Design review of an antibody Fv against the FAD-binding domain of barley nitrate reductase

The chemical problem at this site was to cover a mixed surface with a single set of antibody loops. On the FAD-binding FR-type domain of barley (Hordeum vulgare) NAD(P)H nitrate reductase, a glycine-rich turn offered mostly backbone, leucines and prolines offered nonpolar patches, and neighbouring strands carried both positive and negative charges. All structures and binding effects described here were computed, and however plausible, none was measured.

Target sequence: REKVRCRLVDKKSMSHNVRLFRFALPSPDQKLGLPVGKHVYVCASTGGKLCMRAYTPTSSVEEVGHVELLIKIYFKDEDPKFPAGGLMSQYLDALPLGAPVDIKGPVGHIEYA

Starting Fv: VH: EVQLVESGGGLVQPGGSLRLSCAASGFTISNIYMHWVRQAPGKGLEWVGLIRSSYGYIIYDPKFQDRATISADNSKNTAYLQMNSLRAEDTAVYYCARTGYAPFDYWGQGTLVTVSS VL: DIQMTQSPSSLSASVGDRVTITCRASRDVYFYLNWYQQKPGKAPKVLIYYTDILGEGVPSRFSGSGSGTDYTLTISSLQPEDFATYYCLQSLESPYTFGQGTKVEIK

Here is the predicted structure of the unmutated complex.
């Protein structure tokens, strides 16, 4: 099970609670190797524990050197079922440019003919 | 402006207890990891534990877990460290620090606890 | 727990010297390695976080590098205000653990 160590290079607000994150892969020539219809796990340590969450990239499998994730931020006190909100999404929203994130994948598999 | 101010240190006898306070301004402590770190005179830094009160999330270094309690009062924007059964080796400057974006990106100036007869 | 070992424990250097401090973790810390500067009577101050990201306001003569278990803080040209004690910290998992410190003294 191999993690790819990435760095956040861009973060755009698409709305009050949606962000487009662009992560640089370790080499500018590298591809993530993610088949269409698959997702990755974003792995990060927050509060002294490793957390993993699945996200489907919005970038194509042809994208070289980067992977983009469109992520909804789950703030506290927005959903009465989850008053604390989403731990990982809030962590990602607070990340500065250049911060490391490990991406693990792919999971879920589609074969080409 | 982010600021952390510790208080409550002083002289205490072995076996005693005390409660340290960390008053925060410039941010809301419930949405951030607040840490306690100590430093014995002439020694290195030692992590005691953390709290993130929005998640009800509290973790201690196991060597303090049976005699330390970390808590927060969100209405006062203040974190606390209660230490019981104090020993001479607990003599240290106690710092609070936060982890916002970077680990321990802001520290208070510390409060000295001296455990002595 | 992850053990952090700094080298050297102390060093003497002159203004203008290149200084290198290393930190070895007992297991991979996956770039969750941070550096702090502490002057006598003061709280620590973040220098480098996540291996190689400069803290706000930190001069560019400070840099960090490393991966896996081996990490390095470099001061490219030591200045008078850099005589202090330096600590590494792993922030991968609790309990968070510091190296024992490296005291940088004037020669």
């Amino acid at each position: 099970r191999e993690k790819v160590r990435c760095r956040l290079v861009d973060k755009k607000s698409m709305s009050h609670n949606v962000r487009l994150f662009r992560f640089a892969l370790p080499s500018p020539d590298q591809k993530l190797g993610l088949p269409v219809g698959k997702h990755v796990y974003v792995c990060a340590s927050t509060g002294g524990k490793l957390c993993m969450r699945a996200y489907t990239p919005t970038s194509s499998v042809e994208e070289v050197g980067h992977v983009e994730l469109l992520i909804k931020i789950y703030f506290k006190d927005e959903d009465p079922k989850f008053p604390a909100g989403g731990l990982m999404s809030q962590y990602l929203d607070a990340l500065p440019l250049g911060a490391p994130v490990d991406i693990k994948g792919p999971v879920g598999h589609i074969e080409y003919a | 402006e982010v600021q952390l101010v510790e208080s409550g240190g002083g002289l205490v006898q072995p076996g005693g207890s005390l409660r340290l306070s960390c008053a925060a301004s410039g941010f809301t402590i419930s949405n951030i990891y607040m840490h306690w770190v100590r430093q014995a005179p002439g020694k290195g830094l030692e992590w005691v534990g953390l709290i993130r009160s929005s998640y009800g999330y509290i973790i201690y270094d196991p060597k303090f877990q049976d005699r330390a309690t970390i808590s927060a009062d969100n209405s006062k924007n203040t974190a606390y460290l209660q230490m019981n059964s104090l020993r001479a080796e607990d003599t240290a400057v106690y710092y609070c620090a936060r982890t916002g974006y970077a680990p321990f990106d802001y520290w208070g100036q510390g409060t000295l606890v001296t455990v002595s007869s | 727990d992850i053990q952090m070992t700094q080298s050297p424990s102390s060093l003497s250097a002159s203004v203008g010297d290149r200084v290198t401090i290393t930190c070895r973790a007992s297991r991979d810390v996956y770039f969750y390695l941070n550096w702090y500067q502490q002057k006598p009577g003061k709280a620590p101050k973040v220098l480098i976080y996540y291996t190689d990201i400069l803290g706000e306001g930190v001069p560019s003569r400070f840099s960090g590098s490393g991966s896996g278990t081996d990490y390095t803080l470099t001061i490219s040209s030591l200045q008078p205000e850099d005589f202090a004690t330096y600590y590494c910290l792993q922030s991968l998992e609790s309990p968070y653990t510091f190296g024992q410190g490296t005291k940088v003294e004037i020669k």

Binder residues carry H: for the heavy chain or L: for the light chain, and target residues have no prefix. Numbering runs sequentially along each chain, without an antibody numbering scheme. Each trial was built on the incumbent, the best design up to that point, and compared with it.

For H:Y55F, predicted binding to the target was higher. In CDR-H2, H:Tyr55 had rested against Ala84 and Leu87 while hydrogen bonding to Gln90. Phenylalanine kept the nonpolar contacts, and H:Arg52 took over the bond to Gln90, suggesting that the hydroxyl was dispensable. Elsewhere, L:Tyr49 gained contact with Pro96 and L:Tyr96 with Gly47, while H:Tyr101 left Leu95. This variant became the incumbent.

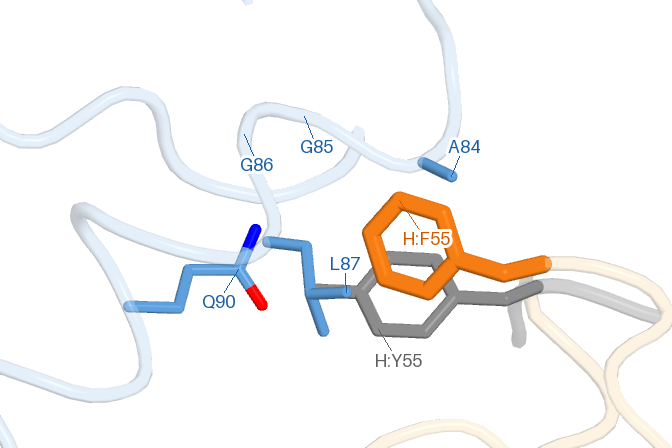
H:Y55F beside Ala84, Leu87 and Gln90, with the old side chain in gray, the new one in orange and target residues in blue. Here and below, any dashes link polar atoms that lie close in one sampled model; a bond that most other predictions lack is treated as absent in the text.

The complex bearing L:F31W + L:Y96S was predicted to be far looser than the incumbent's. L:Phe31 in CDR-L1 had lain against Arg5 and Pro100, and L:Tyr96 in CDR-L3 had covered Gly47 and Gly48, bonding to the latter's backbone. No reliable pose emerged, so crowding by tryptophan and loss of cover with serine were only possible explanations.

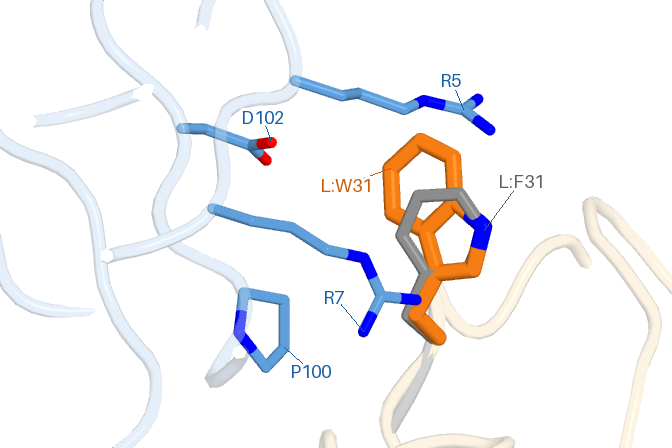
L:F31W near Arg5 and Pro100, overlaid on the earlier design's pose.

With L:Y30N + L:Y49H, the complex was expected to be much less stable. L:Tyr30 had leaned on Arg5, and the framework residue L:Tyr49 on Pro96. Both replacements offered less nonpolar surface, but the variant could not be placed with confidence and neither swap could be singled out.

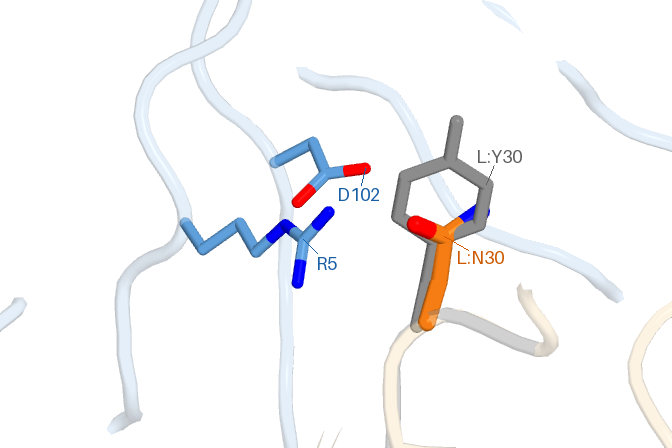
L:Y30N near Arg5 and Asp102, overlaid on the earlier design's pose.

For H:L50S + H:Y57Q + L:S91K + L:S94N, computed binding was far lower. H:Leu50 and H:Tyr57 had flanked Gly47, with the tyrosine also bonding to its backbone and touching Lys49. The two serines had used their own backbones to bond to Ser45 and Gly48. Changing so much around one turn may have spoiled its fit, although there was no dependable pose to check.

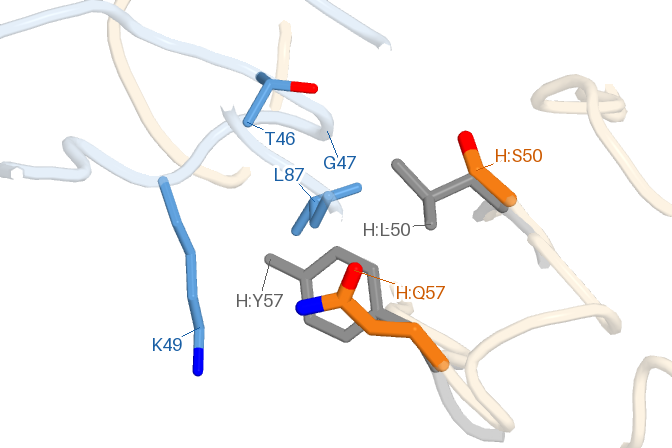
H:Y57Q and H:L50S near Thr46, Gly47 and Lys49, overlaid on the earlier design's pose.

The complex carrying H:I32V + L:S94G was predicted to be tighter. Neither isoleucine nor valine at H:32, in CDR-H1, made a steady target contact, and L:Gly94 kept the backbone-to-backbone hydrogen bond that serine had made with Gly48. The contacts therefore did not explain the gain. Both swaps were carried forward.

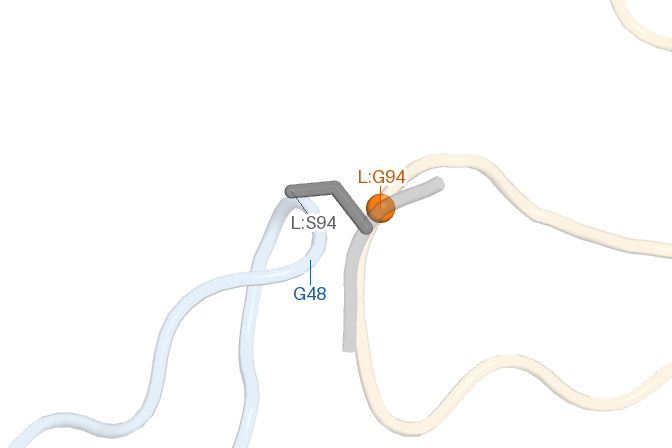
L:S94G beside Gly48.

Once the binder acquired H:F55Y + L:Y96F, the modelled complex was much less stable. H:Phe55 had spanned Ala84, Gly85 and Leu87, whereas tyrosine reached only Leu87. L:Phe96 still covered Gly47 and Gly48 but could not bond to the backbone. The hydrogen bonds from H:Tyr33 to Thr46 and from H:Arg52 to Gln90 also disappeared. This trial alone could not divide the cost between the swaps.

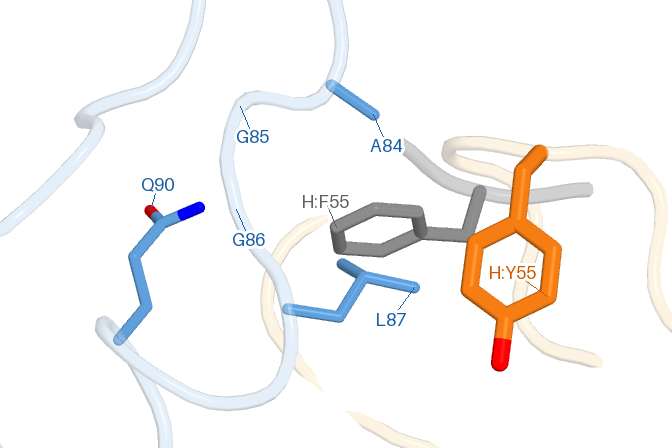
H:F55Y beside Ala84, Gly85, Leu87 and Gln90.

For H:F55Y alone, predicted binding was also far lower. Tyrosine held Ala84 and Leu87 but lost Gly85, H:Arg52 again released Gln90, and L:Ile53 left Ala99. The hydroxyl probably kept the ring and the nearby arginine from settling into their preferred arrangement. This reversal was enough to account for the preceding loss without implicating L:Y96F.

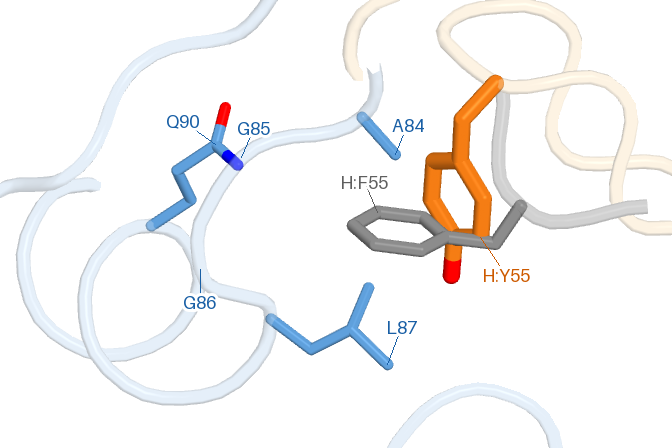
The single swap H:F55Y near Ala84, Gly85, Leu87 and Gln90.

The complex with H:Y57S was computed to be far looser. In this incumbent, H:Tyr57 of CDR-H2 lay against Leu87, which a short serine would struggle to reach. The variant had no trustworthy pose, but the isolated swap suggested that the ring mattered, either by covering the leucine or by supporting its own loop.

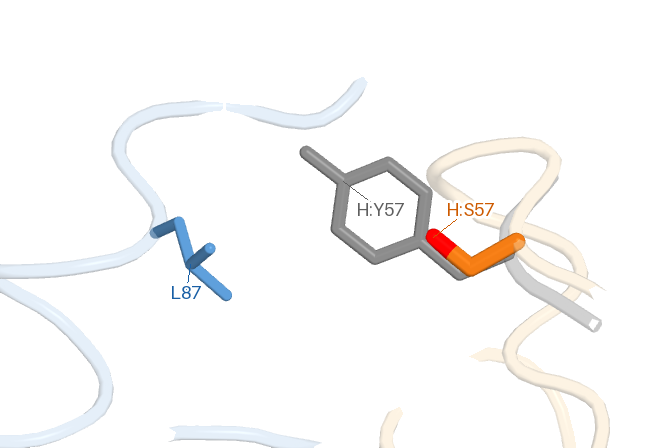
H:Y57S beside Leu87.

With H:N31L + L:Y32F, the complex was expected to be much less stable. H:Asn31 had only grazed Lys76, while L:Tyr32 had pressed against Ser45 and hydrogen bonded to its backbone. Loss of the tyrosine hydroxyl was a plausible cause, but the pose was uncertain and a cost from the leucine could not be excluded.

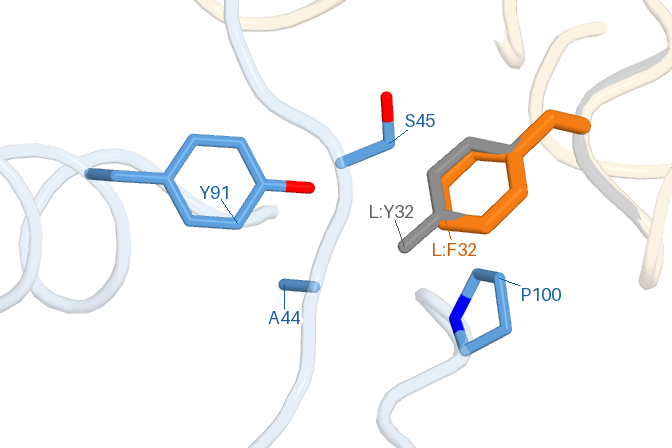
L:Y32F near Ala44 and Ser45, overlaid on the earlier design's pose.

For H:T28V + H:Y33R + L:G94N + L:Y96S, modelled binding was far lower. H:Thr28 had been marginal, just brushing Lys76. H:Tyr33, however, had bonded to Thr46 and covered it and Gly47, while L:Gly94 and L:Tyr96 had held Gly48. No convincing pose was found. Removing two rings from the turn may have left it poorly enclosed.

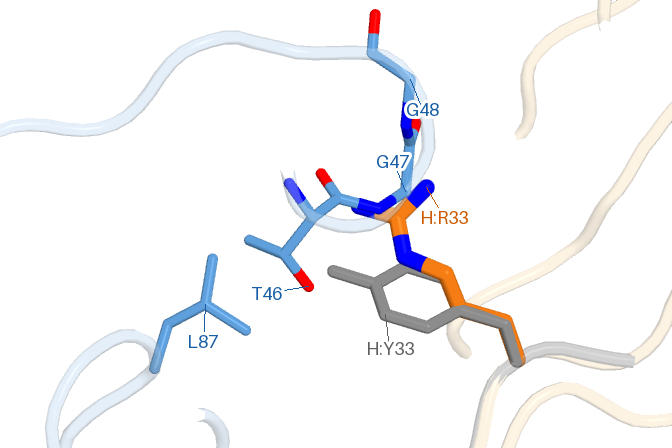
H:Y33R near Thr46, Gly47 and Gly48, overlaid on the earlier design's pose.

The complex bearing H:Y57F + H:G100Q + L:F31Y + L:E93A was predicted to be far looser. H:Tyr57 had contacted Leu87, and L:Phe31 had contacted Arg5 and Pro100. H:Gly100 had only skimmed Ala94, as L:Glu93 had Ser45 and Gly48. Both aromatic swaps looked conservative, and glutamine added bulk to CDR-H3, but without a settled pose the cause stayed unresolved.

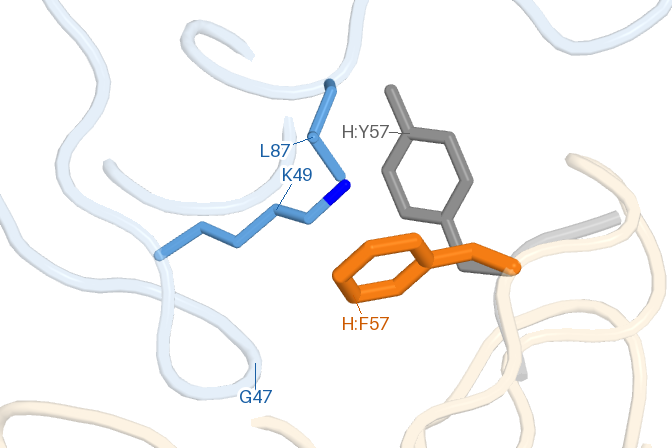
H:Y57F near Gly47, Lys49 and Leu87, overlaid on the earlier design's pose.

Given H:F55L + L:F31Y + L:Y49G + L:E93D, the computed complex was much less stable. The swaps removed the ring over Ala84, Gly85 and Leu87, added a hydroxyl near Arg5 and Pro100, deleted the side chain facing Pro96 and shortened a peripheral glutamate. Lost nonpolar contact was a reasonable inference, though the variant could not be reliably positioned.

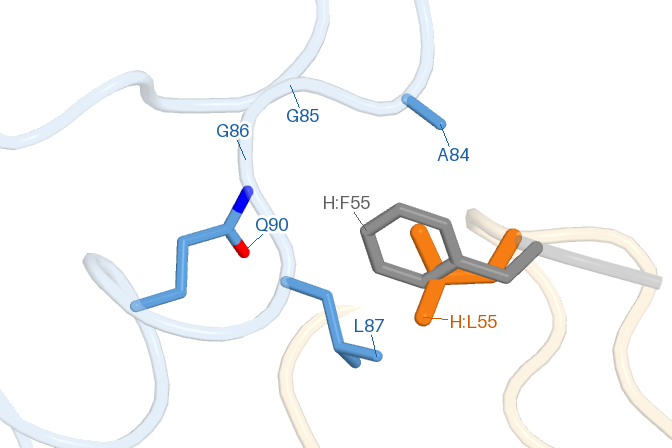
H:F55L beside Ala84, Gly85 and Leu87.

For L:Y30M, predicted binding was about steady. The tyrosine's packing against Arg5 gave way to a hydrogen bond from the methionine backbone to the same residue. An aromatic ring was apparently unnecessary here, but the swap offered no clear advantage and the incumbent stayed.

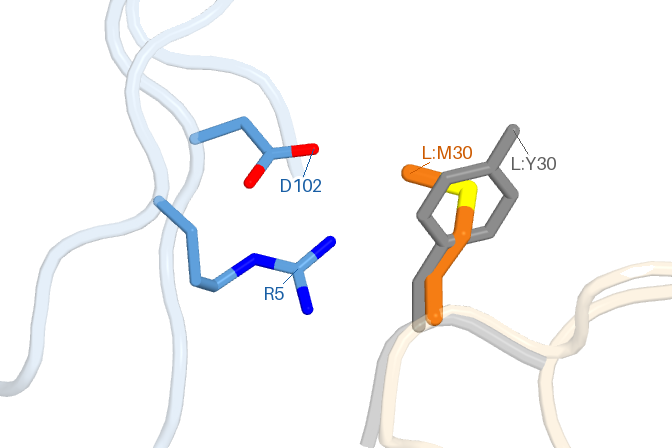
L:Y30M near Arg5 and Asp102.

The complex carrying H:Y101K + L:Y30D + L:G94S + L:Y96F was predicted to be tighter, and all these swaps were adopted. L:Asp30 kept the contact with Arg5 and added a salt bridge, despite sitting near the like charge of Asp102. In CDR-H3, H:Lys101 only brushed Ala94 and Pro96, where tyrosine had rested on Ala94. The restored L:Ser94 kept the backbone bond to Gly48, and L:Phe96 covered Gly47 and Gly48 without the former hydroxyl bond. The salt bridge was the most evident addition, but no swap's share was isolated.

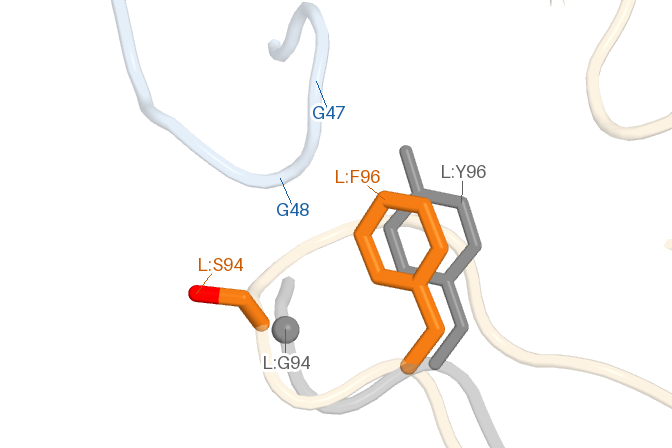
L:Y96F and L:G94S beside Gly47 and Gly48.

With L:D30W, the complex was expected to be less stable. Tryptophan lay against Arg5 and Asp102, removing the charge repulsion along with the salt bridge. L:Tyr32 gained contact with Pro100, but H:Arg52 lost Gln90 and H:Phe55 lost Gly85. Charge pairing seemed to serve this position better than bulk, although the heavy-chain losses may also have contributed.

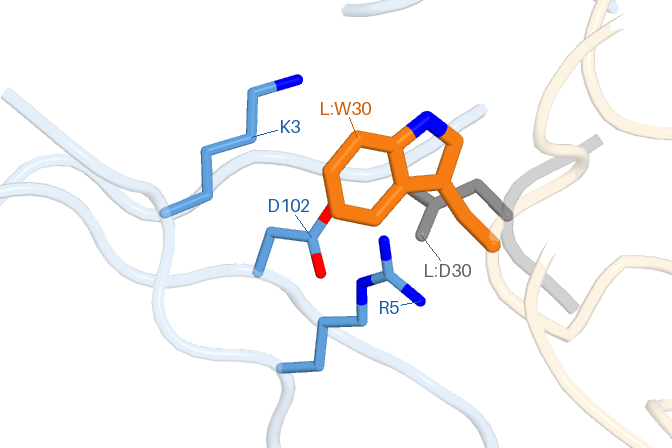
L:D30W near Lys3, Arg5 and Asp102.

For L:D30S + L:Y50W, computed binding was far lower. Serine gave up the salt bridge and merely grazed Arg5, Pro100 and Asp102. In CDR-L2, L:Trp50 extended the tyrosine's contact with Ala99 and Pro100 to Pro96 and Gly98, and its backbone bonded to Arg7. H:Tyr57 gained a bond to the Thr46 backbone and L:Leu92 reached Leu50, but H:Tyr33 lost its bond to Thr46, H:Arg52 lost Gln90 and H:Phe55 lost Ala84. The added contacts may have come at the expense of the overall fit.

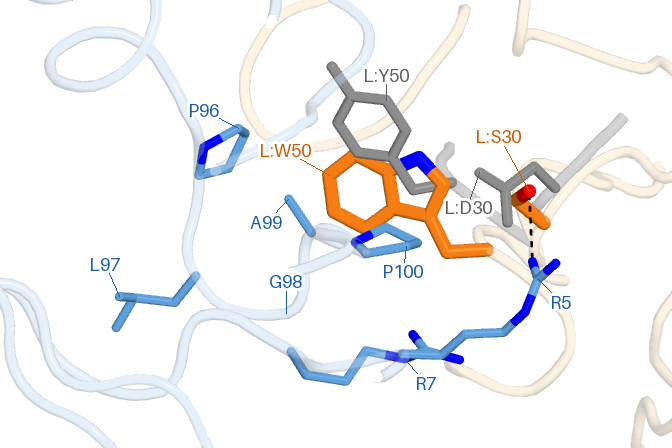
L:Y50W and L:D30S near Arg5, Arg7, Pro96 and Pro100.

The complex with H:K101D + L:S94D was predicted to be far looser. H:Lys101 had made only glancing contact with Ala94 and Pro96, and L:Ser94 had bonded to Gly48 through its backbone. Carboxylates are costly to shield from water against uncharged surfaces, which might explain the loss, but no credible pose was available to show it.

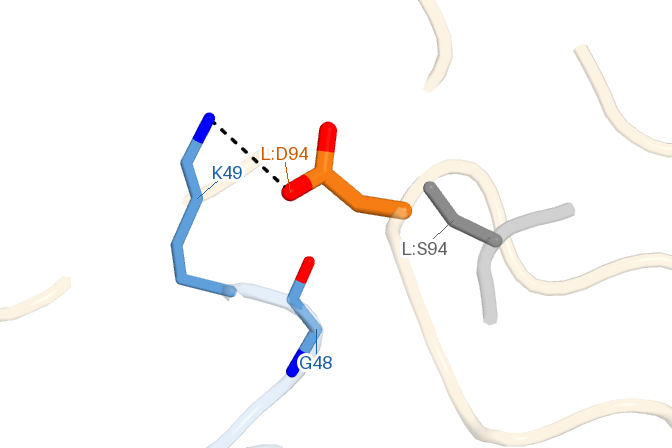
L:S94D beside Gly48 and Lys49.

After L:D30I + L:F31P + L:Y32N + L:S91A, the modelled complex was much less stable. The swaps removed the salt bridge to Arg5, the ring against Arg5 and Pro100, and the tyrosine bonded to Ser45, while L:Ser91 had by then only a faint contact with Ser45. Proline may also have distorted CDR-L1. The pose remained undetermined, so these effects could not be separated.

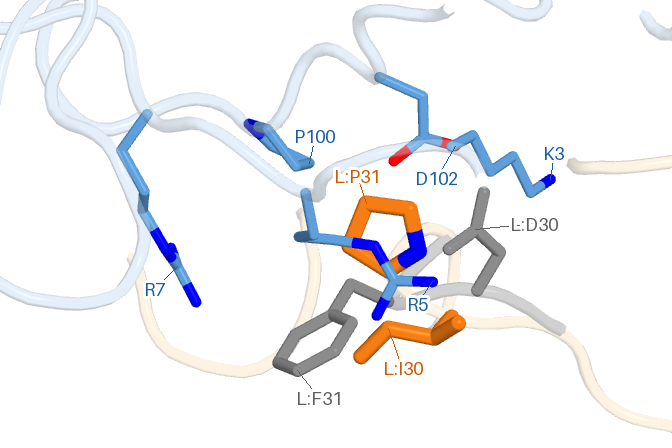
L:F31P and L:D30I near Arg5, Pro100 and Asp102, overlaid on the earlier design's pose.

The best design overall carried H:I32V + H:Y55F + H:Y101K + L:Y30D + L:Y96F, with L:94 back at its original serine. It was predicted to bind far better than the starting Fv, although its modelled interface was only moderately certain.

Final Fv: VH: EVQLVESGGGLVQPGGSLRLSCAASGFTISNVYMHWVRQAPGKGLEWVGLIRSSFGYIIYDPKFQDRATISADNSKNTAYLQMNSLRAEDTAVYYCARTGKAPFDYWGQGTLVTVSS VL: DIQMTQSPSSLSASVGDRVTITCRASRDVDFYLNWYQQKPGKAPKVLIYYTDILGEGVPSRFSGSGSGTDYTLTISSLQPEDFATYYCLQSLESPFTFGQGTKVEIK

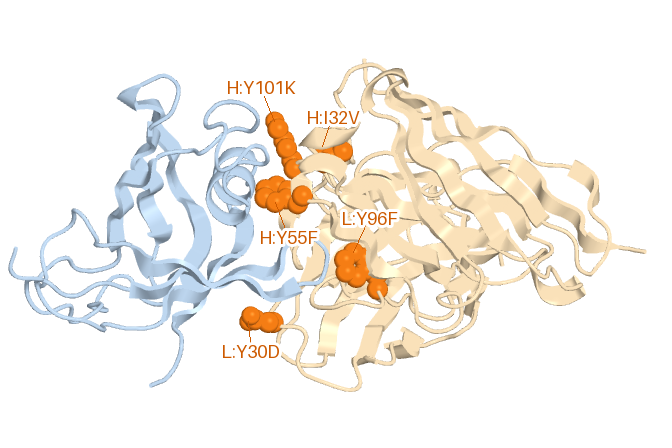
The whole final complex, with the target in pale blue, the binder in pale orange and side chains that differ from the start as orange spheres.

The predictions favored a binder that enclosed the target's turn from Ser45 to Gly48. H:Tyr33 and L:Tyr32 supplied rings and hydrogen bonds, H:Leu50 and L:Phe96 supplied nonpolar cover, and L:Leu92 and L:Ser94 bonded through their backbones. Serine or glycine suited L:94, and tyrosine or phenylalanine suited L:96. The clearest preference was for phenylalanine at H:55 over Ala84, Gly85 and Leu87, with H:Arg52 bonding to Gln90. Tyrosine at H:57 also appeared worth keeping, even though it made no steady contact in the final model.

On the light-chain side, the predictions favored aspartates at L:30 and L:52 opposite Arg5 and Arg7, with L:Phe31, L:Tyr49, L:Tyr50 and L:Ile53 covering the stretch from Pro96 to Pro100. Single swaps argued against tyrosine at H:55, serine at H:57 and tryptophan at L:30. More tentatively, because the evidence came from combined swaps, the predictions also disfavored stripping rings from around the turn or from CDR-L1, and placing asparagine or aspartate at L:94.